Designing a minibinder against a DUF6455 protein

The target is a DUF6455 domain-containing protein from Rhodobacterales.

Target sequence: MSGALNRMMSDFRRRQRVRHAMFDHLGIDITDEQAPAHFDELRDTLVACNRCNCTDTCARWIAQGHPGTPHFCRARTAFQKLELASAARPRLREAAE

Starting binder sequence: EEALLRLVEEHLRPIEEADARGEQPPLVPSAAFVRAFDEHDLGRNPSLSAESRARFRAAFDRYYRLQKRAARRSGGRWANQ

The predicted pose of the binder on its target:
């Protein structure tokens, strides 16, 4: 009985750690100024990863070094948008010089 | 609306206080925080007033900023938390 509650909390923490690993994997770096415009994407990753039943597969996918976001990810579009927003920032600052 | 806002603020307060003291806050949010945004669609739910949606978006934004700050304290990597 108590083991089931511990597994639930462990699964939740693991899912969120894998979400953080995806942020590192994709190079996601949304600034404080950008964050309000990306509420939907940031929220969608948080919620989708919490519901995810493929966390171990996702972790292995990241560890194997596959580029981009896994095609099976329910938050794939959200991660991709965050990745693009992070990549575009340096060019915008250079242009505004 | 009021009860949900209190729930969200209660989960943010300890994180904000730890950050203000320069301590490492937990980066993994509470399950209740995540469920509230999932089940009640906080920040987007049309049944809530526009003011409430804005307050929930602002609370989520504060949470994200705190996570980023904690990641920076961990050497700039999210997974090291």
């Amino acid at each position: 009985m108590s083991g089931a509650l511990n597994r639930m909390m462990s699964d939740f923490r693991r899912r969120q750690r894998v979400r953080h690993a995806m942020f590192d994997h994709l190079g996601i770096d949304i600034t404080d100024e950008q964050a309000p415009a990306h509420f939907d994407e940031l929220r969608d990753t948080l919620v989708a990863c919490n519901r995810c039943n493929c966390t171990d597969t996702c972790a292995r996918w990241i560890a194997q070094g596959h580029p981009g976001t896994p095609h099976f990810c329910r938050a794939r579009t959200a991660f991709q948008k965050l990745e693009l927003a992070s990549a575009a920032r340096p060019r915008l600052r250079e242009a505004a010089e | 609306e009021e009860a949900l806002l209190r729930l969200v603020e209660e989960h943010l307060r300890p994180i904000e206080e730890a950050d203000a003291r320069g301590e490492q806050p937990p980066l993994v949010p509470s399950a209740a925080f995540v469920r509230a945004f999932d089940e009640h669609d906080l920040g987007r739910n049309p049944s809530l007033s526009a003011e409430s949606r804005a307050r929930f978006r602002a609370a989520f934004d504060r949470y994200y900023r705190l996570q980023k700050r904690a990641a920076r304290r961990s050497g700039g990597r999210w997974a090291n938390q």

All structures and outcomes here are computed predictions, not measurements.

How do the binder substitutions Arg57Asp, Phe60Leu and Lys68Met, all in helix 3, compare with the starting design, our first reference?

Result: The mutant ranks far lower, with no reliable binding pose. In the reference, Arg57 pairs with target Asp40, Phe60 rests against target Phe39, Leu42, Arg43 and Leu46, and Lys68 pairs with target Asp32. The three effects cannot be separated.

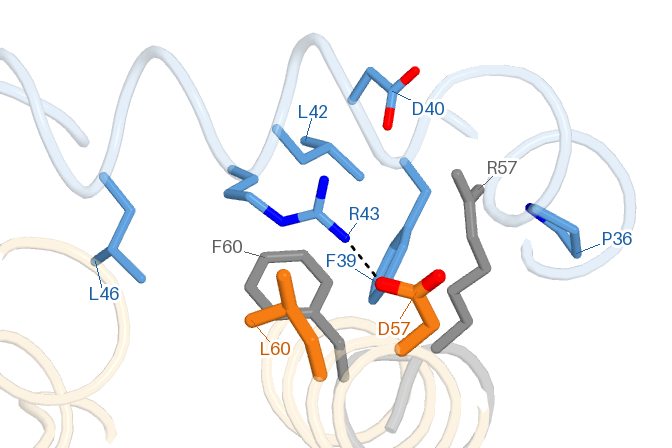
Phe60Leu and Arg57Asp near target Phe39, Asp40 and Leu46, with old side chains gray, new ones orange and target residues blue. Only one of the repeated predictions is pictured each time, with dashes for its possible hydrogen bonds; the discussion ignores those that don't recur across predictions.

What follows from the loop substitution Arg44Asn together with Arg57Leu and Lys68Trp?

Result: Predicted affinity is much lower, and the binder's placement is uncertain. Each replaced residue formed salt bridges, Arg44 with target Asp40 and Asp44, so removing positive charge opposite these acidic sites is a plausible cause.

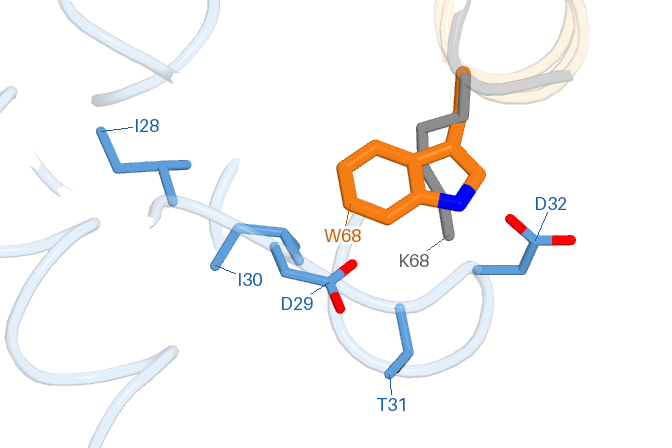
Lys68Trp, overlaid on the reference pose, near target Ile30 and Asp32.

What does Arg57Phe do alone?

Result: It is predicted to be very harmful, leaving no dependable pose. A ring could in principle lie against target Phe39, as arginine does, but it is rigid and cannot complement target Asp40.

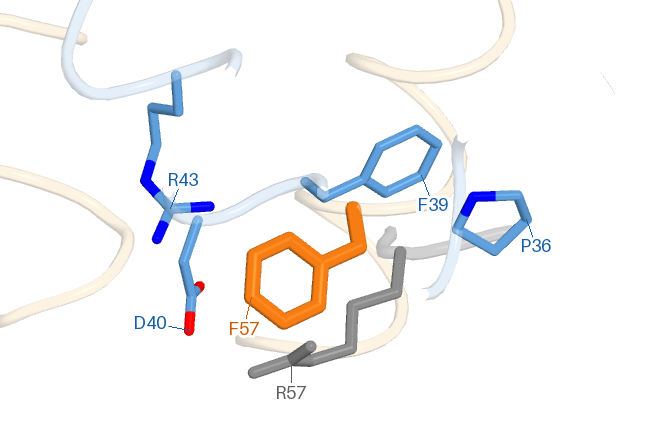
Arg57Phe near target Phe39 and Asp40.

And Arg57Lys?

Result: This substitution is predicted to be harmless, and the reference stays. Lysine still lies against target Phe39 but loses the salt bridge to Asp40. That suggests a flexible, positive side chain matters more than the particular bridge.

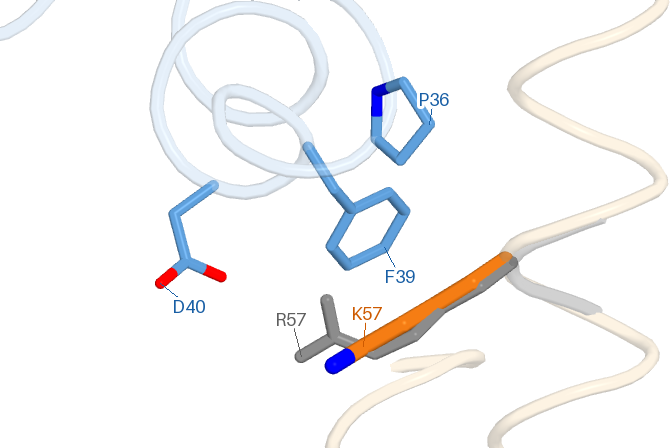
Arg57Lys near target Phe39 and Asp40.

What is the effect of Arg77Ala, in the binder's tail?

Result: The mutant ranks higher and becomes the reference. Both arginine and alanine only graze target Asp24, so the contacts do not explain the gain.

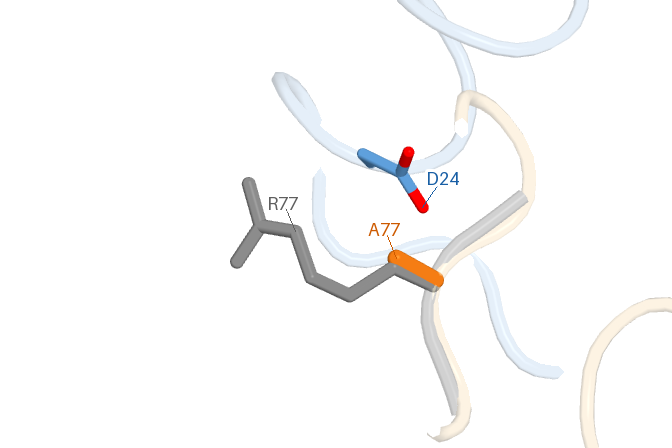
Arg77Ala beside target Asp24.

How does Asp41Ser, in the loop after helix 2, fare?

Result: The modelled interface deteriorates sharply. Serine cannot keep the salt bridge to target Arg43. Binder Phe37 also loses its backbone hydrogen bond to that residue, and binder Arg44 leaves target Phe39 and Asp40. Despite new hydrogen bonds elsewhere, the aspartate appears to secure this region.

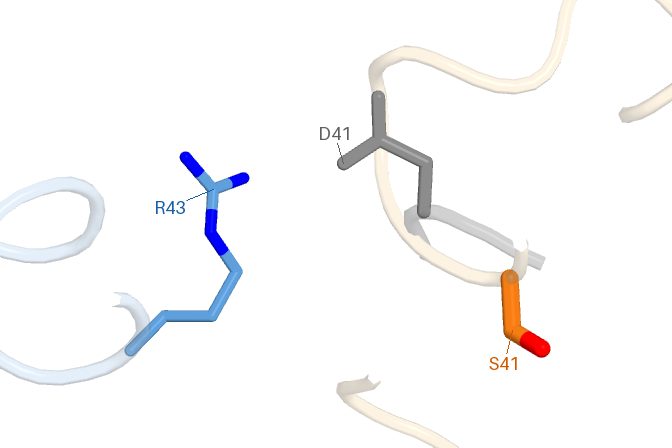
Asp41Ser beside target Arg43.

What happens with Asp61Leu in helix 3?

Result: Predicted affinity is higher, and the substitution is carried forward. Aspartate touched target Pro36, while leucine covers Ala35 as well, a nonpolar patch that probably suits a hydrocarbon better than a charge. Binder Leu27 also settles against target Met9, Phe12 and Arg13, although Val28 and Tyr63 give up contacts.

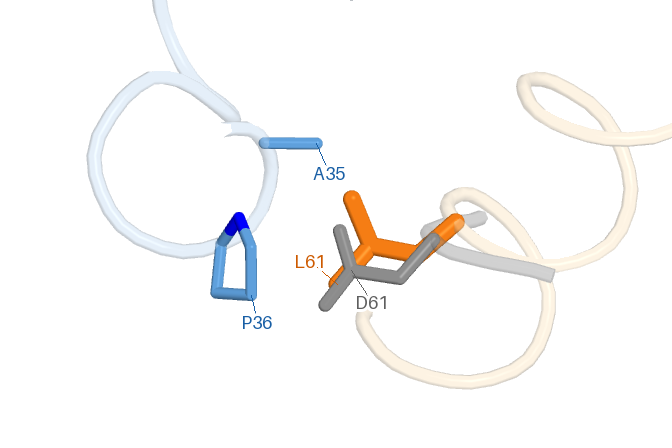
Asp61Leu beside target Ala35 and Pro36.

What about the loop substitution Leu48Gly?

Result: It is expected to reduce affinity greatly. Neither residue has a lasting contact with the target, yet binder Leu27 loses its new packing. Glycine may loosen the loop that positions the binding helices.

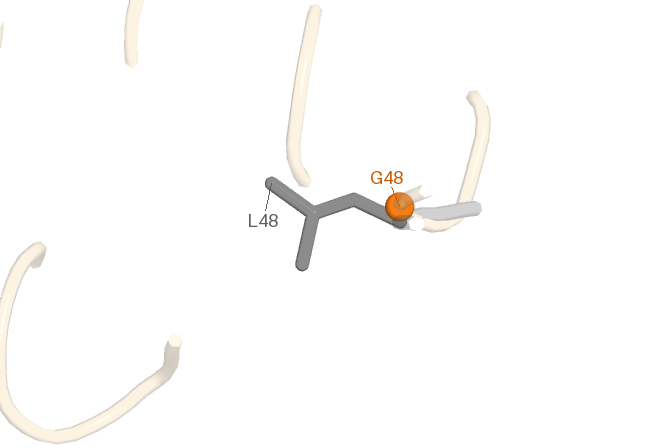
Leu48Gly, with no target residue close enough to show.

How do Arg57Met, Arg65Glu and Trp78Thr act together?

Result: The mutant ranks much lower, and its pose shifts. Met57 retains target Phe39 but not the bridge to Asp40, while Glu65 in helix 3 places a negative charge beside target Asp32. In the tail, Thr78 loses tryptophan's contacts with target His20, Phe23 and Asp24. Any of these could contribute.

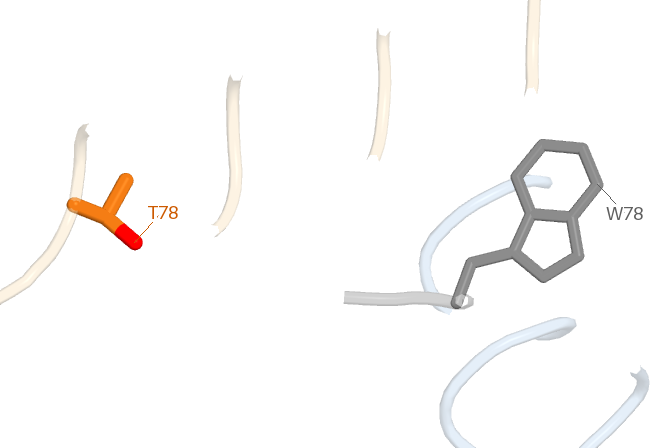
Trp78Thr, with the old binder overlaid on the new pose and no target residue in range.

What comes of combining Val34Thr in helix 2 with Arg44Trp and Trp78Tyr?

Result: Predicted affinity falls steeply, and the binder moves. The more polar Thr34 keeps target Leu46 and Asn50 but loses Phe12. Trp44 touches target Arg43 without arginine's salt bridges, and Tyr78 finds no stable partner. No single cause is isolated.

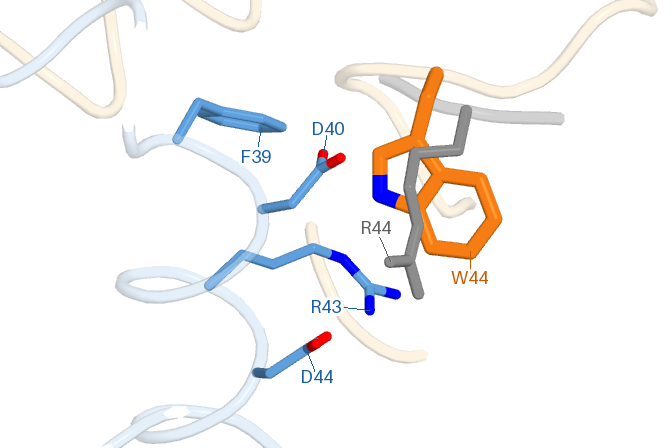
Arg44Trp near target Phe39, Asp40, Arg43 and Asp44.

How does the loop substitution Leu42Tyr affect the binder?

Result: The modelled interface deteriorates. Leucine only brushed target Phe39, and tyrosine makes no persistent contact. Binder Leu27 again loses its packing, so the larger ring may act indirectly, through the binder's shape.

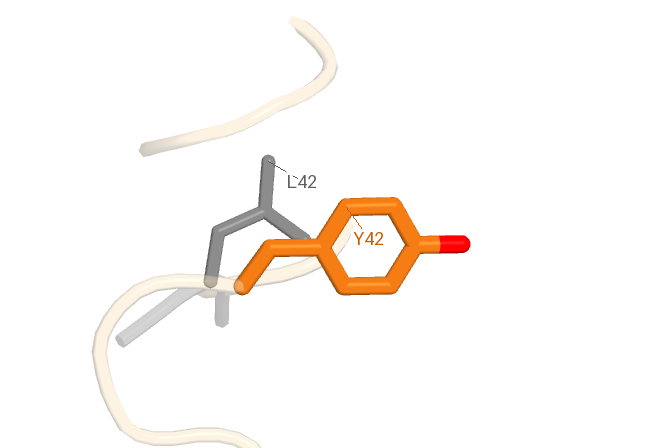
Leu42Tyr, with no target residue close enough to show.

What do Leu4Ile in helix 1, Pro46Glu in a loop and Ala77Arg do together?

Result: They are expected to enhance affinity, and the mutant becomes the reference. Positions 4 and 46 stay clear of the target, while the restored Arg77 now packs against target Asp24 and forms a salt bridge with it. The bridge may help, but removing this arginine was favorable earlier, so the credit belongs to the combination.

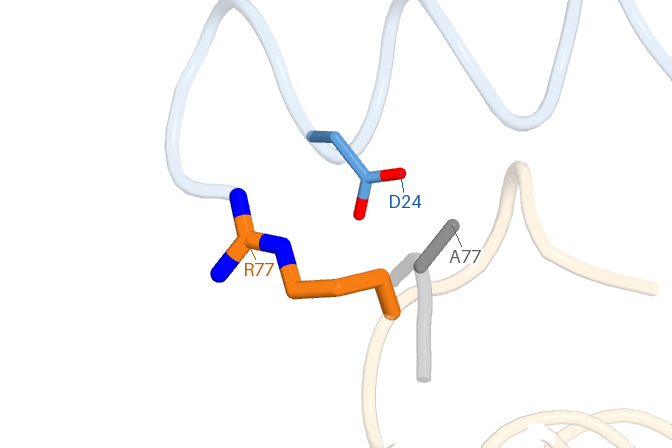
Ala77Arg beside target Asp24.

What does Trp78His do in the tail?

Result: It is predicted to be harmful. Histidine loses the packing on target His20 and Phe23 and the backbone hydrogen bond to Asp24, and binder Arg77 and Ala79 lose contacts too. The large indole ring seems to hold the tail in place.

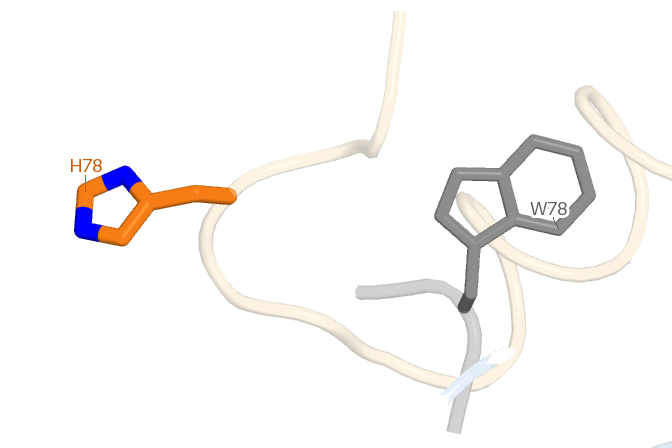
Trp78His, with the old binder overlaid on the new pose and no target residue in range.

How does a mutant carrying Leu27Glu in helix 2, Arg57Phe and Ala79Asp in the tail compare?

Result: It ranks far lower and has no trustworthy pose. Acidic groups replace leucine's packing around target Met9 and Phe12 and alanine's fit beside target Ala21 and Asp24. Both look unsuitable, but Arg57Phe alone had a similar effect earlier, so neither can be judged.

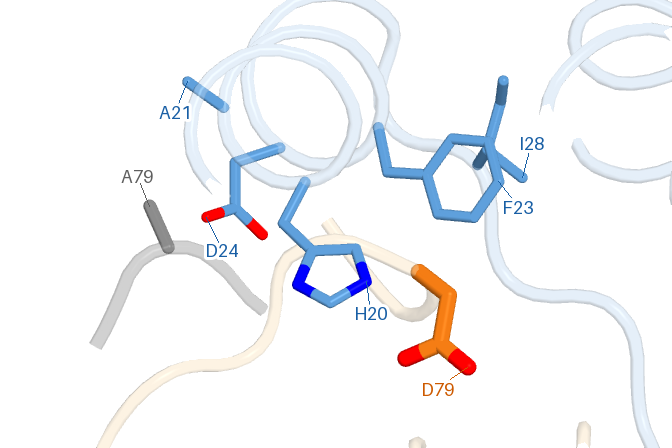
Ala79Asp, overlaid on the reference pose, near target Ala21 and Asp24.

What is the effect of Ala31Leu in helix 2?

Result: Predicted affinity is about the same, so alanine stays. Leucine keeps target Met9 and Phe12 and also reaches Met8. There appears to be room here, but extra contact brings no clear benefit.

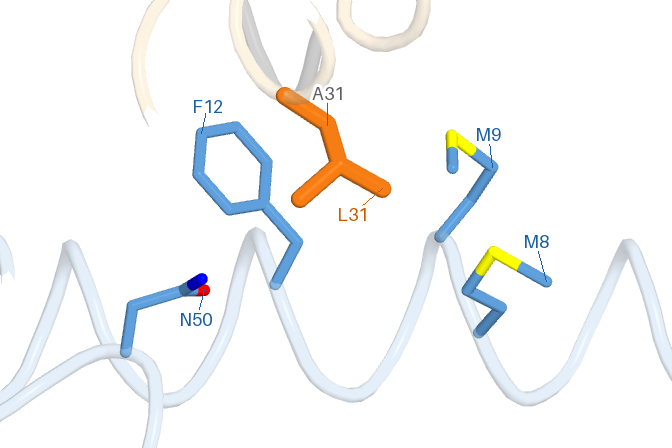
Ala31Leu near target Met8, Met9 and Phe12.

What happens when Arg57Leu joins Trp78Asn and Ala79Tyr?

Result: The set is predicted to be strongly harmful, and no convincing pose emerges. It removes the positive charge at 57 and the ring that lay on target His20 and Phe23, and adds bulk beside target Ala21. Their individual shares are unknown.

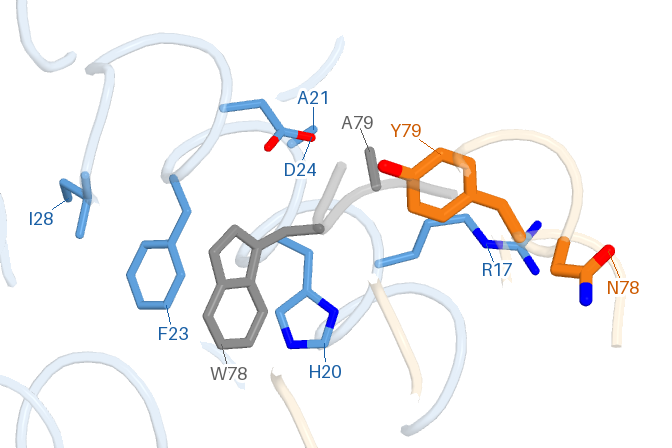
Ala79Tyr and Trp78Asn, overlaid on the reference pose, near target His20, Ala21 and Phe23.

How does Leu61Arg in helix 3 fare?

Result: The modelled interface deteriorates greatly. Arginine gains a salt bridge and a hydrogen bond with target Asp32 and keeps Pro36, but leaves Ala35, while binder Leu27 loses its packing. Since leucine also outranked aspartate, the site probably prefers a nonpolar side chain to either charge.

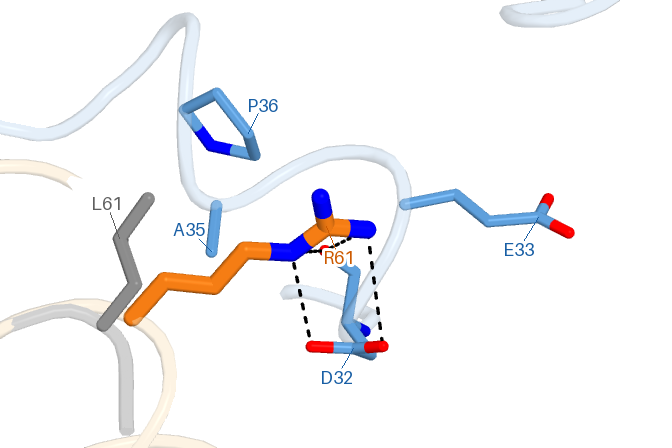
Leu61Arg near target Asp32, Ala35 and Pro36.

What does the loop substitution Asp41Glu do?

Result: Predicted affinity is far lower. Although the charge is unchanged, the salt bridge to target Arg43 disappears, as does the packing of binder Leu27. Taken with the serine mutant, this suggests the position needs both aspartate's charge and its short reach.

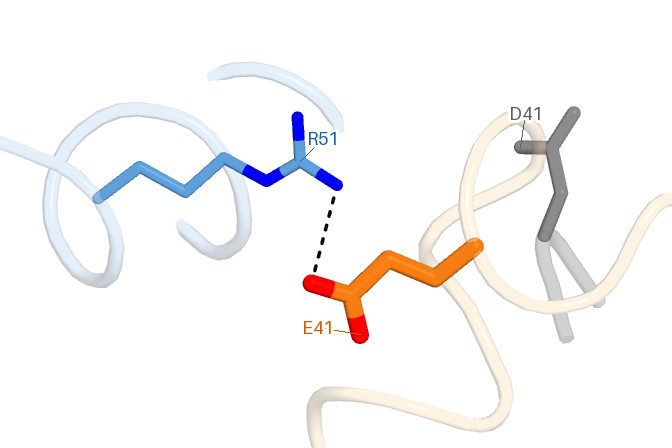
Asp41Glu, with the old binder overlaid on the new pose and target Arg51 shown.

The best design carries Leu4Ile, Pro46Glu and Asp61Leu, with Arg77 restored. It ranks far higher than the start, and its interface is predicted with confidence.

Final binder sequence: EEAILRLVEEHLRPIEEADARGEQPPLVPSAAFVRAFDEHDLGRNESLSAESRARFRAAFLRYYRLQKRAARRSGGRWANQ

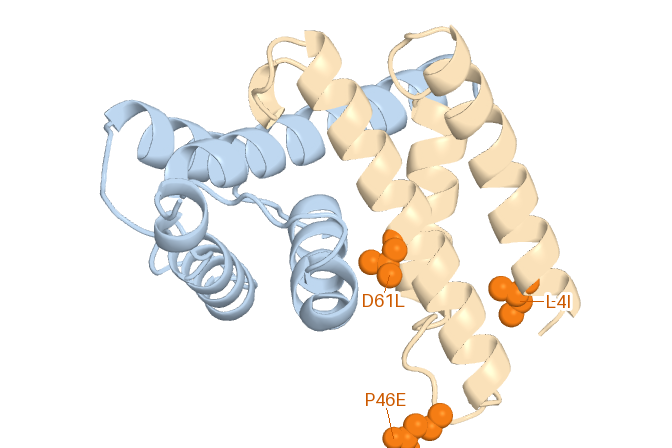
The final complex, with the target pale blue, the binder pale orange and side chains that differ from the start as orange spheres.

The predictions favor a binder that covers this target's nonpolar patches and matches the charges around them. Binder Leu27, Ala31 and Val34 gather around target Phe12, Phe60 lies against target Phe39, Leu42 and Leu46, and Leu61 covers target Ala35 and Pro36. In the tail, the large ring of Trp78 rests on target His20 and Phe23. Single substitutions support the choices at 61 and 78, while Leu27, Val34 and Phe60 were changed only in combinations.

Among charged residues, the predictions favor aspartate at binder position 41, opposite target Arg43, and arginine or lysine at 57, beside target Phe39 and Asp40. Binder Arg44, Arg65, Lys68 and Arg77 meet the target's aspartates, though the value of each bridge is less certain. The predictions disfavor phenylalanine at 57, a charge at 61, a smaller ring at 78, and serine or glutamate at 41. They also favor keeping the binder's loop leucines at 42 and 48, which seem to matter despite having little or no contact with the target.